User: The target is a FadR/GntR family transcriptional regulator from Megamonas: MVDKAIFKEIGSKSVVEKIVDNIVNAIIEGELKPGDKIPTETQLCETMNVGRNSVREAIKILVAYGVLIIKRAEGTFVSKGYNNKMLYPVLYGIILQENAANQVIELRKILDDGVLHLVIEKMRYKYELEPARKIIEDLRVDIEKNGADAKKIFAADIAFHNALLEITENDLLRGIGSYVNQITKKTRIEAIRKFIENDDVARFFKLHEEVLDILESKSVEKIDDAIKEHYIYWSTVK

The starting design is a 77-residue minibinder: GENMAEYVLELFVDQDFDEQDFEALVFFIDELLRLVEEKNPSGKKKYLREVRMYAEKYKAIAEKKLEEKREERRRRQ

Structure prediction before any mutation:
């Protein structure tokens, strides 16, 4: 007797995936545009010749991933812009891989490198760096008065990178970049503690000021090395 | 030590989510649990056992927060 584990059940799940694909393809091809109301469950059942439970499950999947939005009493609509749920499918891959935390750190470094390039392209005036500069200056004053605190330094680090993301004026990059920064929080706080443990907090400030100097002078050739040094203590090694 | 399930799921349950967002989070965790079972049916891969442990822990937390949001809605209505 053949082992049943080899053969997958053919049924509603396969139909559900086909419904999901049909809706996604309609969006990709431009037949459904951002903000459009999708057909009702009844209409989808009739058009696709499928059961209501399969349609409901497909819609649940697309809502869970932020592709669709349910507006109560109004219907189901195609999302207009980026939202964090759109990254959920990617997170399964990240979560299921042993040592993926280091790969997410690598991803953040790559994104930050690209962010600096884009800031240099988009920035029209040096004063646009003032929000990021003020964040570092305020942190320096606070640490001189109250001592080093890993959580305060982390909060300033995130605010600094978010301020740079704002200059890019790229909604997708801002959303993805901010999200990646959030999911690396625990490992980043651990890295920041190493600055404190090694009596190296002055280097943290120097590294952030160096980024600002590169952006102000538009020294594109210095970006790669600056990002490498910016994250000197950040690894998944305990 | 380094388990992205813990990092990601803890972040998500601490978000200021509404009822629908917590429903999506529970769906996400259920799919993660299904994928763990698919990839580790024997239970022999230690890392995936840890992923399951965190997924089950944070599913319980997410379900509690989902019910809290449902109760808040009912009290306002």
């Amino acid at each position: 007797m053949v082992d049943k584990a080899i053969f997958k059940e053919i049924g509603s799940k396969s139909v559900v995936e086909k419904i999901v694909d049909n809706i996604v393809n309609a969006i990709i091809e431009g037949e459904l545009k951002p903000g459009d109301k999708i057909p009702t469950e009844t209409q989808l059942c009739e058009t696709m010749n499928v059961g209501r439970n399969s349609v409901r499950e497909a819609i649940k999947i697309l809502v869970a991933y932020g592709v669709l939005i349910i507006k109560r009493a109004e219907g189901t609509f195609v999302s207009k812009g980026y939202n964090n749920k759109m990254l959920y499918p990617v997170l399964y891959g990240i979560i299921l891989q042993e040592n993926a935390a280091n790969q997410v750190i690598e991803l953040r470094k790559i994104l930050d490198d690209g962010v600096l390039h884009l800031v240099i392209e988009k920035m029209r005036y040096k004063y646009e760096l003032e929000p990021a500069r003020k964040i570092i200056e305020d942190l320096r004053v606070d640490i001189e008065k109250n001592g080093a605190d890993a959580k305060k330094i982390f909060a300033a680090d995130i605010a600094f990178h978010n301020a740079l993301l704002e200059i890019t004026e790229n909604d997708l990059l801002r959303g993805i970049g901010s999200y990646v920064n959030q999911i690396t929080k625990k490992t980043r706080i651990e890295a920041i503690r190493k600055f404190i443990e090694n009596d190296d907090v002055a280097r943290f400030f120097k590294l952030h000021e160096e980024v600002l100097d590169i952006l102000e002078s538009k020294s594109v050739e210095k970006i790669d090395d600056a990002i490498k040094e910016h994250y000197i203590y950040w690894s998944t090694v305990k | 030590g380094e388990n992205m399930a813990e990092y990601v799921l803890e972040l998500f349950v601490d978000q200021d989510f509404d009822e629908q967002d917590f429903e999506a989070l529970v769906f996400f965790i259920d799919e993660l649990l299904r994928l763990v079972e698919e990839k580790n049916p024997s239970g022999k891969k230690k890392y995936l056992r840890e992923v399951r442990m965190y997924a089950e822990k944070y599913k319980a937390i997410a379900e509690k927060k989902l019910e809290e949001k449902r109760e808040e809605r009912r009290r306002r209505q």

Where do they meet?

Advisor: The binder's three helices cover a largely helical site, with a hydrophobic center at target Tyr88, Leu91, Tyr92, Ile95 and Leu96. Target Lys85 and Lys186 offer salt bridges. All structures and outcomes here are a model's predictions, plausible but untested by experiment.

User: What does mutating binder methionine 4 to isoleucine do?

Advisor: Met4, in the first helix, rests against target Ile94, Ile95, Ala100 and Ala101. The mutation is predicted to be neutral, so the starting design remains the current lead. The shorter side chain loses both alanines but keeps both isoleucines, which may suffice.

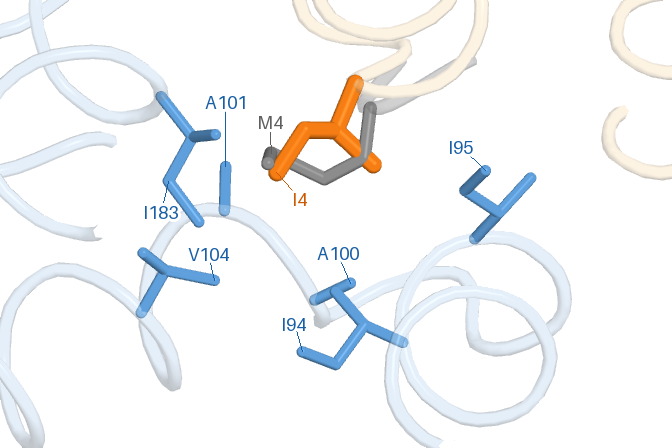
Methionine 4 (gray) to isoleucine (orange), with target residues in blue, including Ile94, Ile95, Ala100 and Ala101. The close-ups each come from a single predicted structure, whose polar contacts are dashed; a bond that most other predictions lack is treated as absent in the text.

User: And valine 8 to isoleucine with alanine 24 to serine?

Advisor: Val8 touches target Leu91 and Ile95, while Ala24, in the second helix, meets target Ala64. This pair is superior by the score and becomes the current lead. Those contacts persist, and Ile8 also reaches target Ile183. Its extra carbon may fill a hydrophobic gap, though either mutation could be responsible.

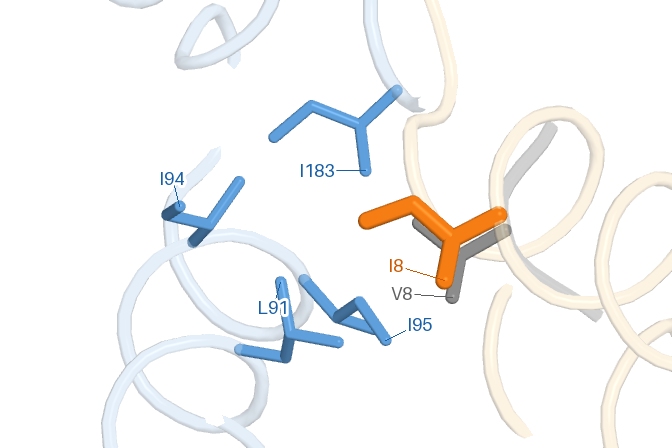
Valine 8 to isoleucine, among target Leu91, Ile94, Ile95 and Ile183.

User: What about phenylalanine 28 to methionine with tyrosine 47 to aspartate?

Advisor: Phe28 sits among target Tyr88, Leu91, Tyr92 and Ile95. Tyr47, in the third helix, lies along target Leu96 through Glu98 and hydrogen-bonds to the target backbone. The round is predicted to be strongly deleterious, and no reliable complex emerges. Removing two rings and putting a charge near hydrophobic surface probably costs too much packing.

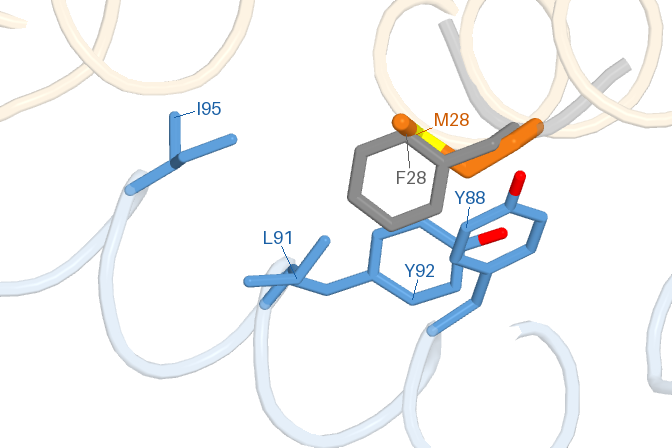
Phenylalanine 28 to methionine, with target Tyr88, Leu91, Tyr92 and Ile95.

User: How does glutamate 19 to leucine fare with phenylalanine 28 to isoleucine?

Advisor: Glu19 has no lasting target contact, whereas Phe28 occupies the hydrophobic center. The variant is predicted to bind more weakly. Leu19 finds no partner, and Ile28 gains target Tyr65 but loses Leu91 and Ile95, suggesting that it cannot span what the ring covers.

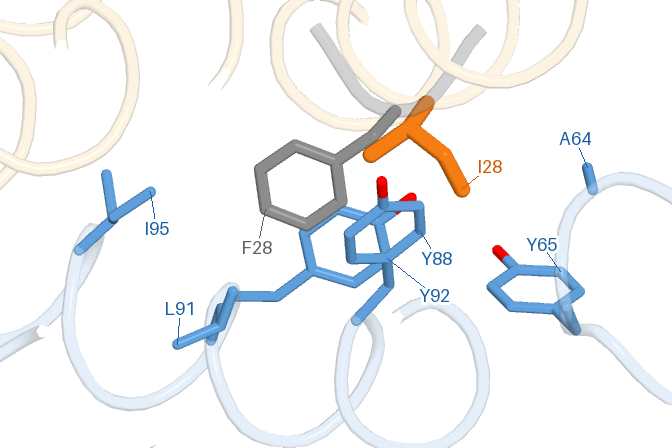
Phenylalanine 28 to isoleucine, near target Tyr65, Tyr88, Leu91, Tyr92 and Ile95.

User: And phenylalanine 12 to histidine?

Advisor: Phe12, in the first helix, contacts target Tyr88, Leu91 and Tyr179. Histidine is predicted to be beneficial and joins the current lead. It gives up Leu91 but stays against both tyrosines and hydrogen-bonds to Tyr179. A ring with polar nitrogens seems well matched to these neighbors.

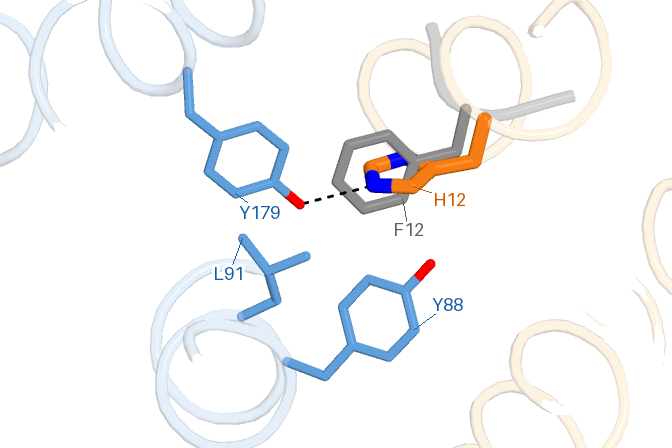
Phenylalanine 12 to histidine, beside target Tyr88, Leu91 and Tyr179.

User: What follows from histidine 12 to isoleucine with serine 24 to leucine?

Advisor: His12 holds that bond to target Tyr179, and Ser24 now touches target Ala64 and hydrogen-bonds to Lys85. The result is far inferior by the score, with no dependable placement on the target. Neither new side chain can hydrogen-bond, and leucine may also be too bulky.

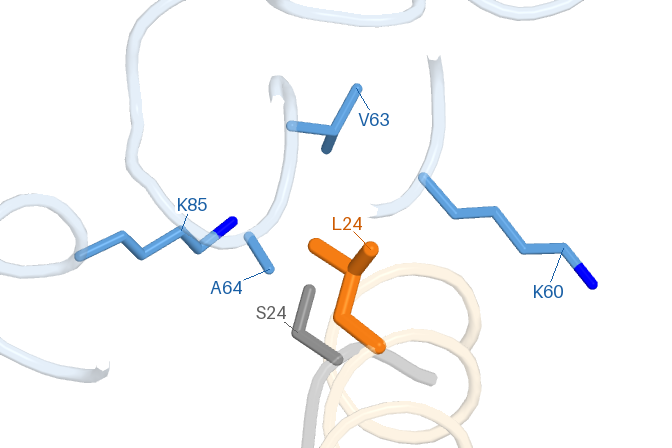
Serine 24 to leucine, with target Lys60, Val63, Ala64 and Lys85.

User: What about phenylalanine 28 to leucine alone?

Advisor: Phe28 still bridges target Tyr88, Leu91, Tyr92 and Ile95. Weaker binding is predicted. Leu28 keeps only Tyr92 of these, shifting toward target Ala64, Tyr65 and Pro89. This round isolates the position and suggests that it needs the ring's breadth as well as its hydrophobicity.

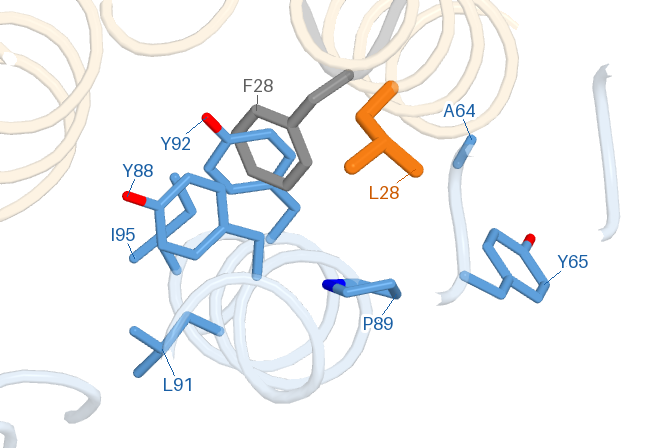
Phenylalanine 28 to leucine, among target Ala64, Tyr65, Tyr88, Pro89 and Tyr92.

User: And leucine 25 to methionine?

Advisor: Leu25, in the second helix, only grazes target Tyr88. The mutation is predicted to be deleterious. Met25 grazes the same residue, and the contact shifts elsewhere offer no clear explanation.

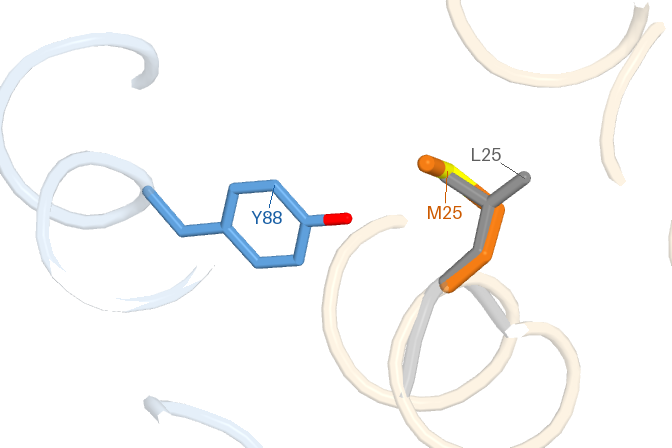
Leucine 25 to methionine, beside target Tyr88.

User: What does glycine 1 to lysine do?

Advisor: Gly1, at the binder's tip, brushes target Glu98 and Asn99. By the score, lysine is inferior. It forms no steady contact, even with Glu98, and binder Glu2 leaves target Thr236. These small changes leave the cause uncertain.

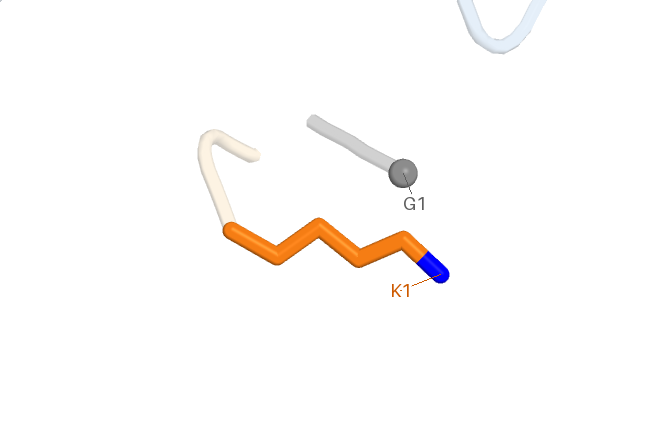
Glycine 1 to lysine, with the old binder overlaid on the new pose and no target residue near enough to draw.

User: How about isoleucine 8 to methionine with leucine 11 to asparagine?

Advisor: Ile8 nestles among target Leu91, Ile94, Ile95 and Ile183, and Leu11, a turn along, meets target Gln182 and Ile183. The pair is predicted to bind much more weakly. Met8 keeps the same partners, but Asn11 loses Ile183. Asparagine's polarity and poor helix-forming tendency may be to blame, though methionine's flexibility could contribute.

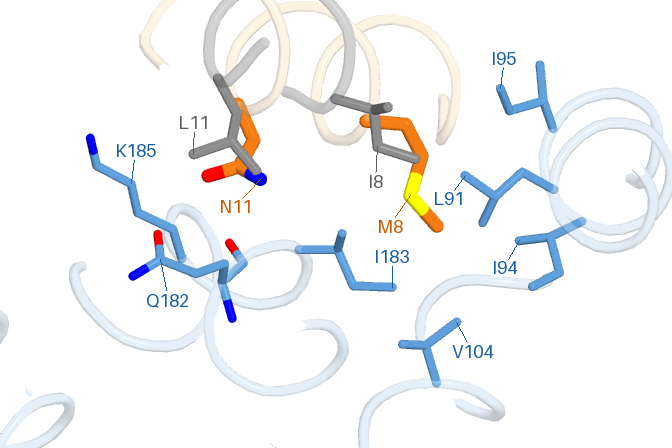
Isoleucine 8 to methionine and leucine 11 to asparagine, near target Leu91, Ile95, Gln182 and Ile183.

User: And isoleucine 8 to tyrosine with arginine 73 to aspartate?

Advisor: Ile8 fills that aliphatic patch, while Arg73, in the third helix, faces the like charge of target Arg72. The combination is predicted to be strongly deleterious. Asp73 gains a salt bridge to Arg72 and Tyr8 keeps the same neighbors, but binder Met4 loses target Ile94 and Ala101. Crowding by tyrosine may outweigh the better charge pairing.

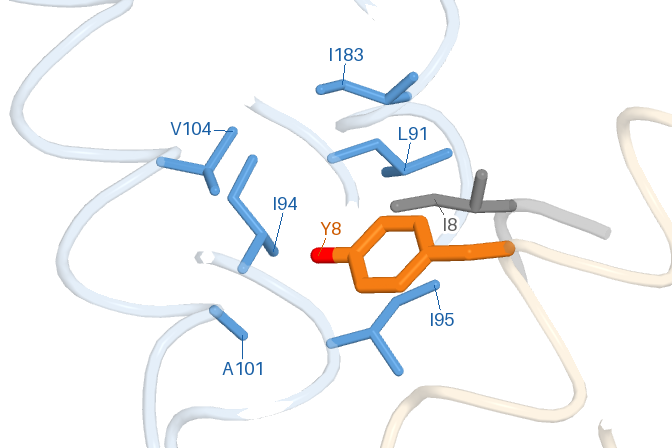
Isoleucine 8 to tyrosine, among target Leu91, Ile94, Ile95 and Ile183.

User: What about phenylalanine 27 to valine with valine 36 to isoleucine?

Advisor: Both lie in the second helix, where Phe27 covers target Lys60, Ile61, Ala64 and Tyr65, and Val36 just reaches target Leu96. This variant is inferior by the score. Ile36 settles against Leu96, but Val27 loses Ile61 and Tyr65. One added carbon probably cannot repay the loss of a ring.

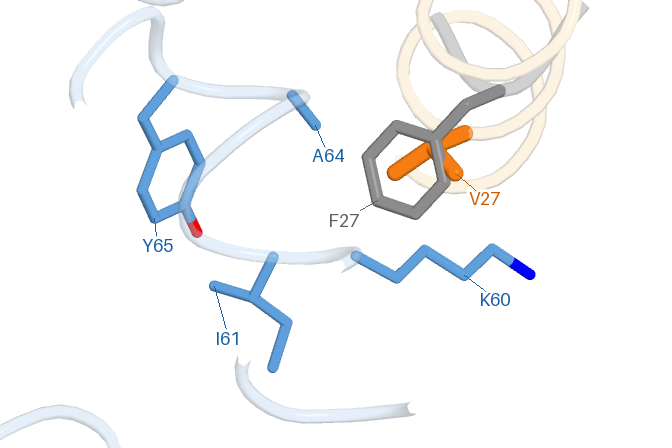
Phenylalanine 27 to valine, facing target Lys60, Ile61, Ala64 and Tyr65.

User: And leucine 11 to phenylalanine with phenylalanine 17 to glutamine?

Advisor: Leu11 contacts target Gln182 and Ile183, and Phe17, in a loop, skims target Tyr88. The design is predicted to bind more tightly and becomes the current lead. Phe11 lies against target Tyr179 and Gln182, while Gln17 has no steady partner. Binder Tyr7 gains target Thr187, and binder Ser24 loses its hydrogen bond. Aromatic packing may explain the gain, though this round cannot separate the mutations.

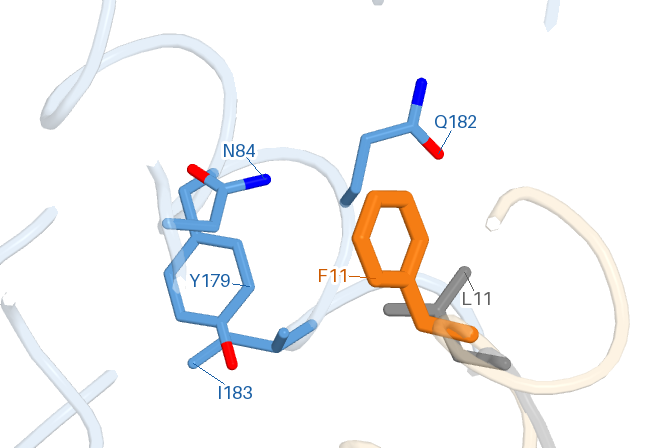
Leucine 11 to phenylalanine, with target Asn84, Tyr179, Gln182 and Ile183.

User: How does aspartate 21 to glycine fare with leucine 32 to phenylalanine?

Advisor: In the second helix, Asp21 forms a salt bridge with target Lys85, and Leu32 fits against target Tyr92, Ile95 and Leu96. Much weaker binding is predicted. The bridge disappears, Phe32 gains no partners, and binder Met4 and Ile8 lose some packing. Glycine may loosen the helix, and the ring may wedge the surfaces apart.

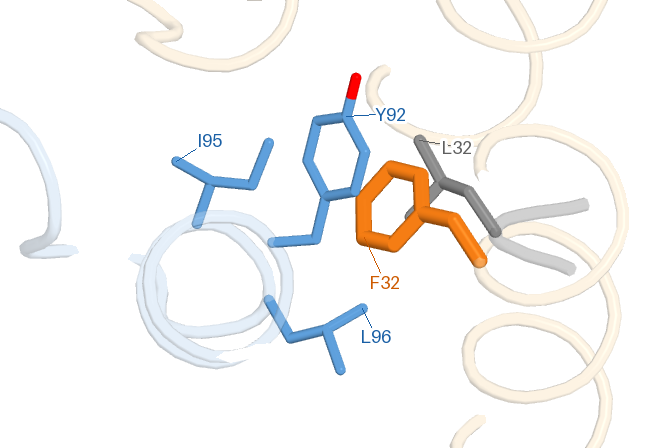
Leucine 32 to phenylalanine, against target Tyr92, Ile95 and Leu96.

User: What if leucine 32 to phenylalanine comes with tyrosine 47 to tryptophan?

Advisor: Leu32 and Tyr47 both touch target Leu96, and Tyr47 hydrogen-bonds to the backbone of target Ile95. By the score, this is far inferior. Both replacements keep their packing partners, but that hydrogen bond goes, as do the salt bridges from binder Glu6 and Glu10 to target Lys186. The extra bulk plausibly shifts the binder.

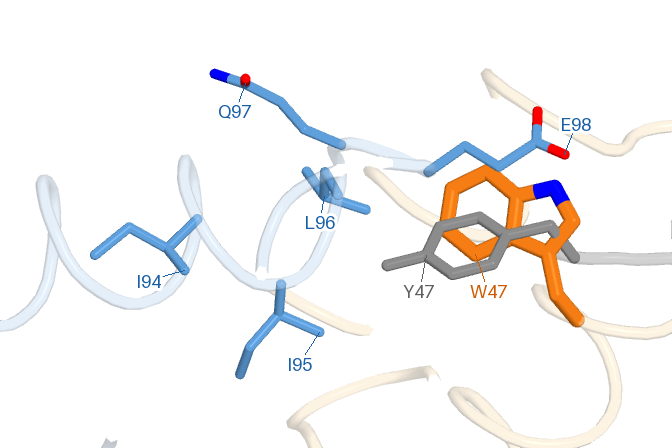
Tyrosine 47 to tryptophan, along target Ile94 through Glu98.

User: And phenylalanine 11 to leucine?

Advisor: Phe11 rests on target Tyr179 and Gln182. The reversal is predicted to be deleterious. Leu11 touches the same residues, so the difference may lie in how fully a flat ring covers them. With binder Gln17 unchanged, this supports a contribution from Phe11 itself.

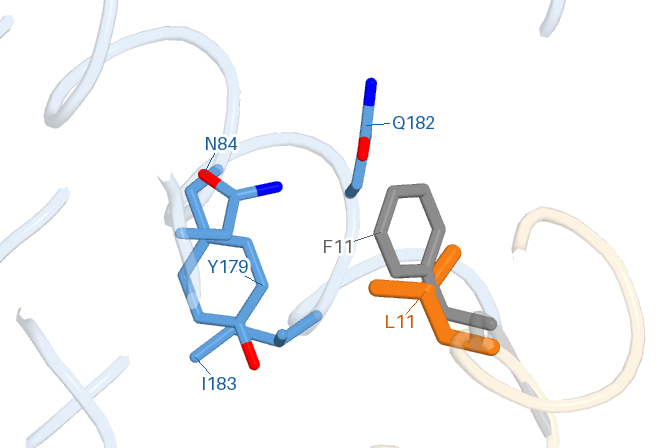
Phenylalanine 11 to leucine, with target Asn84, Tyr179, Gln182 and Ile183.

User: What about methionine 4 to phenylalanine with histidine 12 to phenylalanine?

Advisor: Met4 now reaches target Ile94, Ile95, Ala100, Ala101, Val104 and Ile183, and His12 hydrogen-bonds to target Tyr179. The round is predicted to be strongly deleterious. Phe4 loses Ile95, Val104 and Ile183, perhaps because a rigid ring cannot follow methionine inward. Phe12 adds target Asn84 and Leu91 but forfeits the hydrogen bond, and the bridges to target Lys186 vanish.

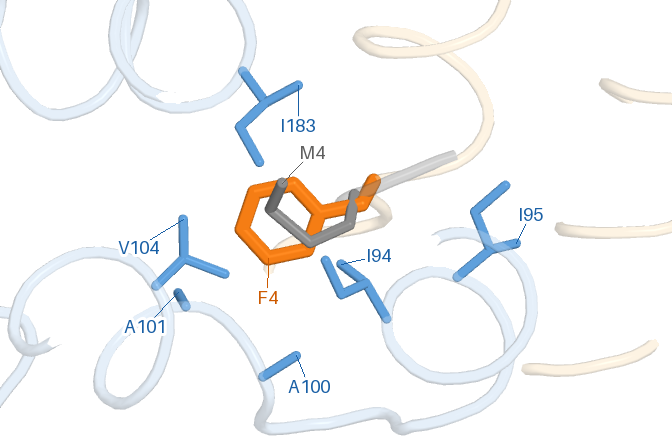
Methionine 4 to phenylalanine, among target Ile94, Ile95, Ala100, Ala101, Val104 and Ile183.

User: Which design is best overall?

Advisor: It is the current lead, carrying Ile8, Phe11, His12, Gln17 and Ser24: GENMAEYILEFHVDQDQDEQDFESLVFFIDELLRLVEEKNPSGKKKYLREVRMYAEKYKAIAEKKLEEKREERRRRQ

It is far superior to the start by the score, and its interface is predicted with confidence.

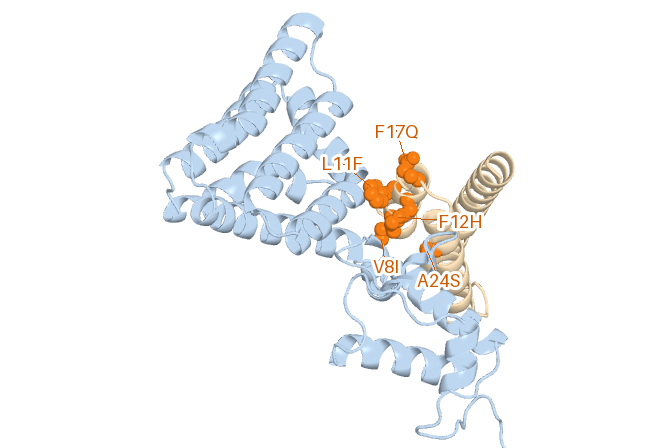
The whole final complex, with the target pale blue, the binder pale orange and side chains that differ from the start as orange spheres.

User: What does this target want from a binder?

Advisor: The predictions favor closely fitted hydrophobic side chains over target Leu91 through Leu96: a broad ring at binder position 28, and aliphatic residues such as Met4, Ile8 and Leu32. Around them, they favor binder Phe27 over target Ile61 and Tyr65, and binder Phe11 and a hydrogen-bonding His12 at target Tyr179. The best design also keeps a small residue at 24, Tyr47 bonded to the target backbone, and acidic residues facing target Lys85 and Lys186.

They disfavor replacing binder Phe11 or Phe28 with smaller side chains. On the less certain evidence of paired mutations, they also argue against aromatics at 4, 8 or 32, glycine at 21, bulk at 24, and replacing Phe27 or Tyr47.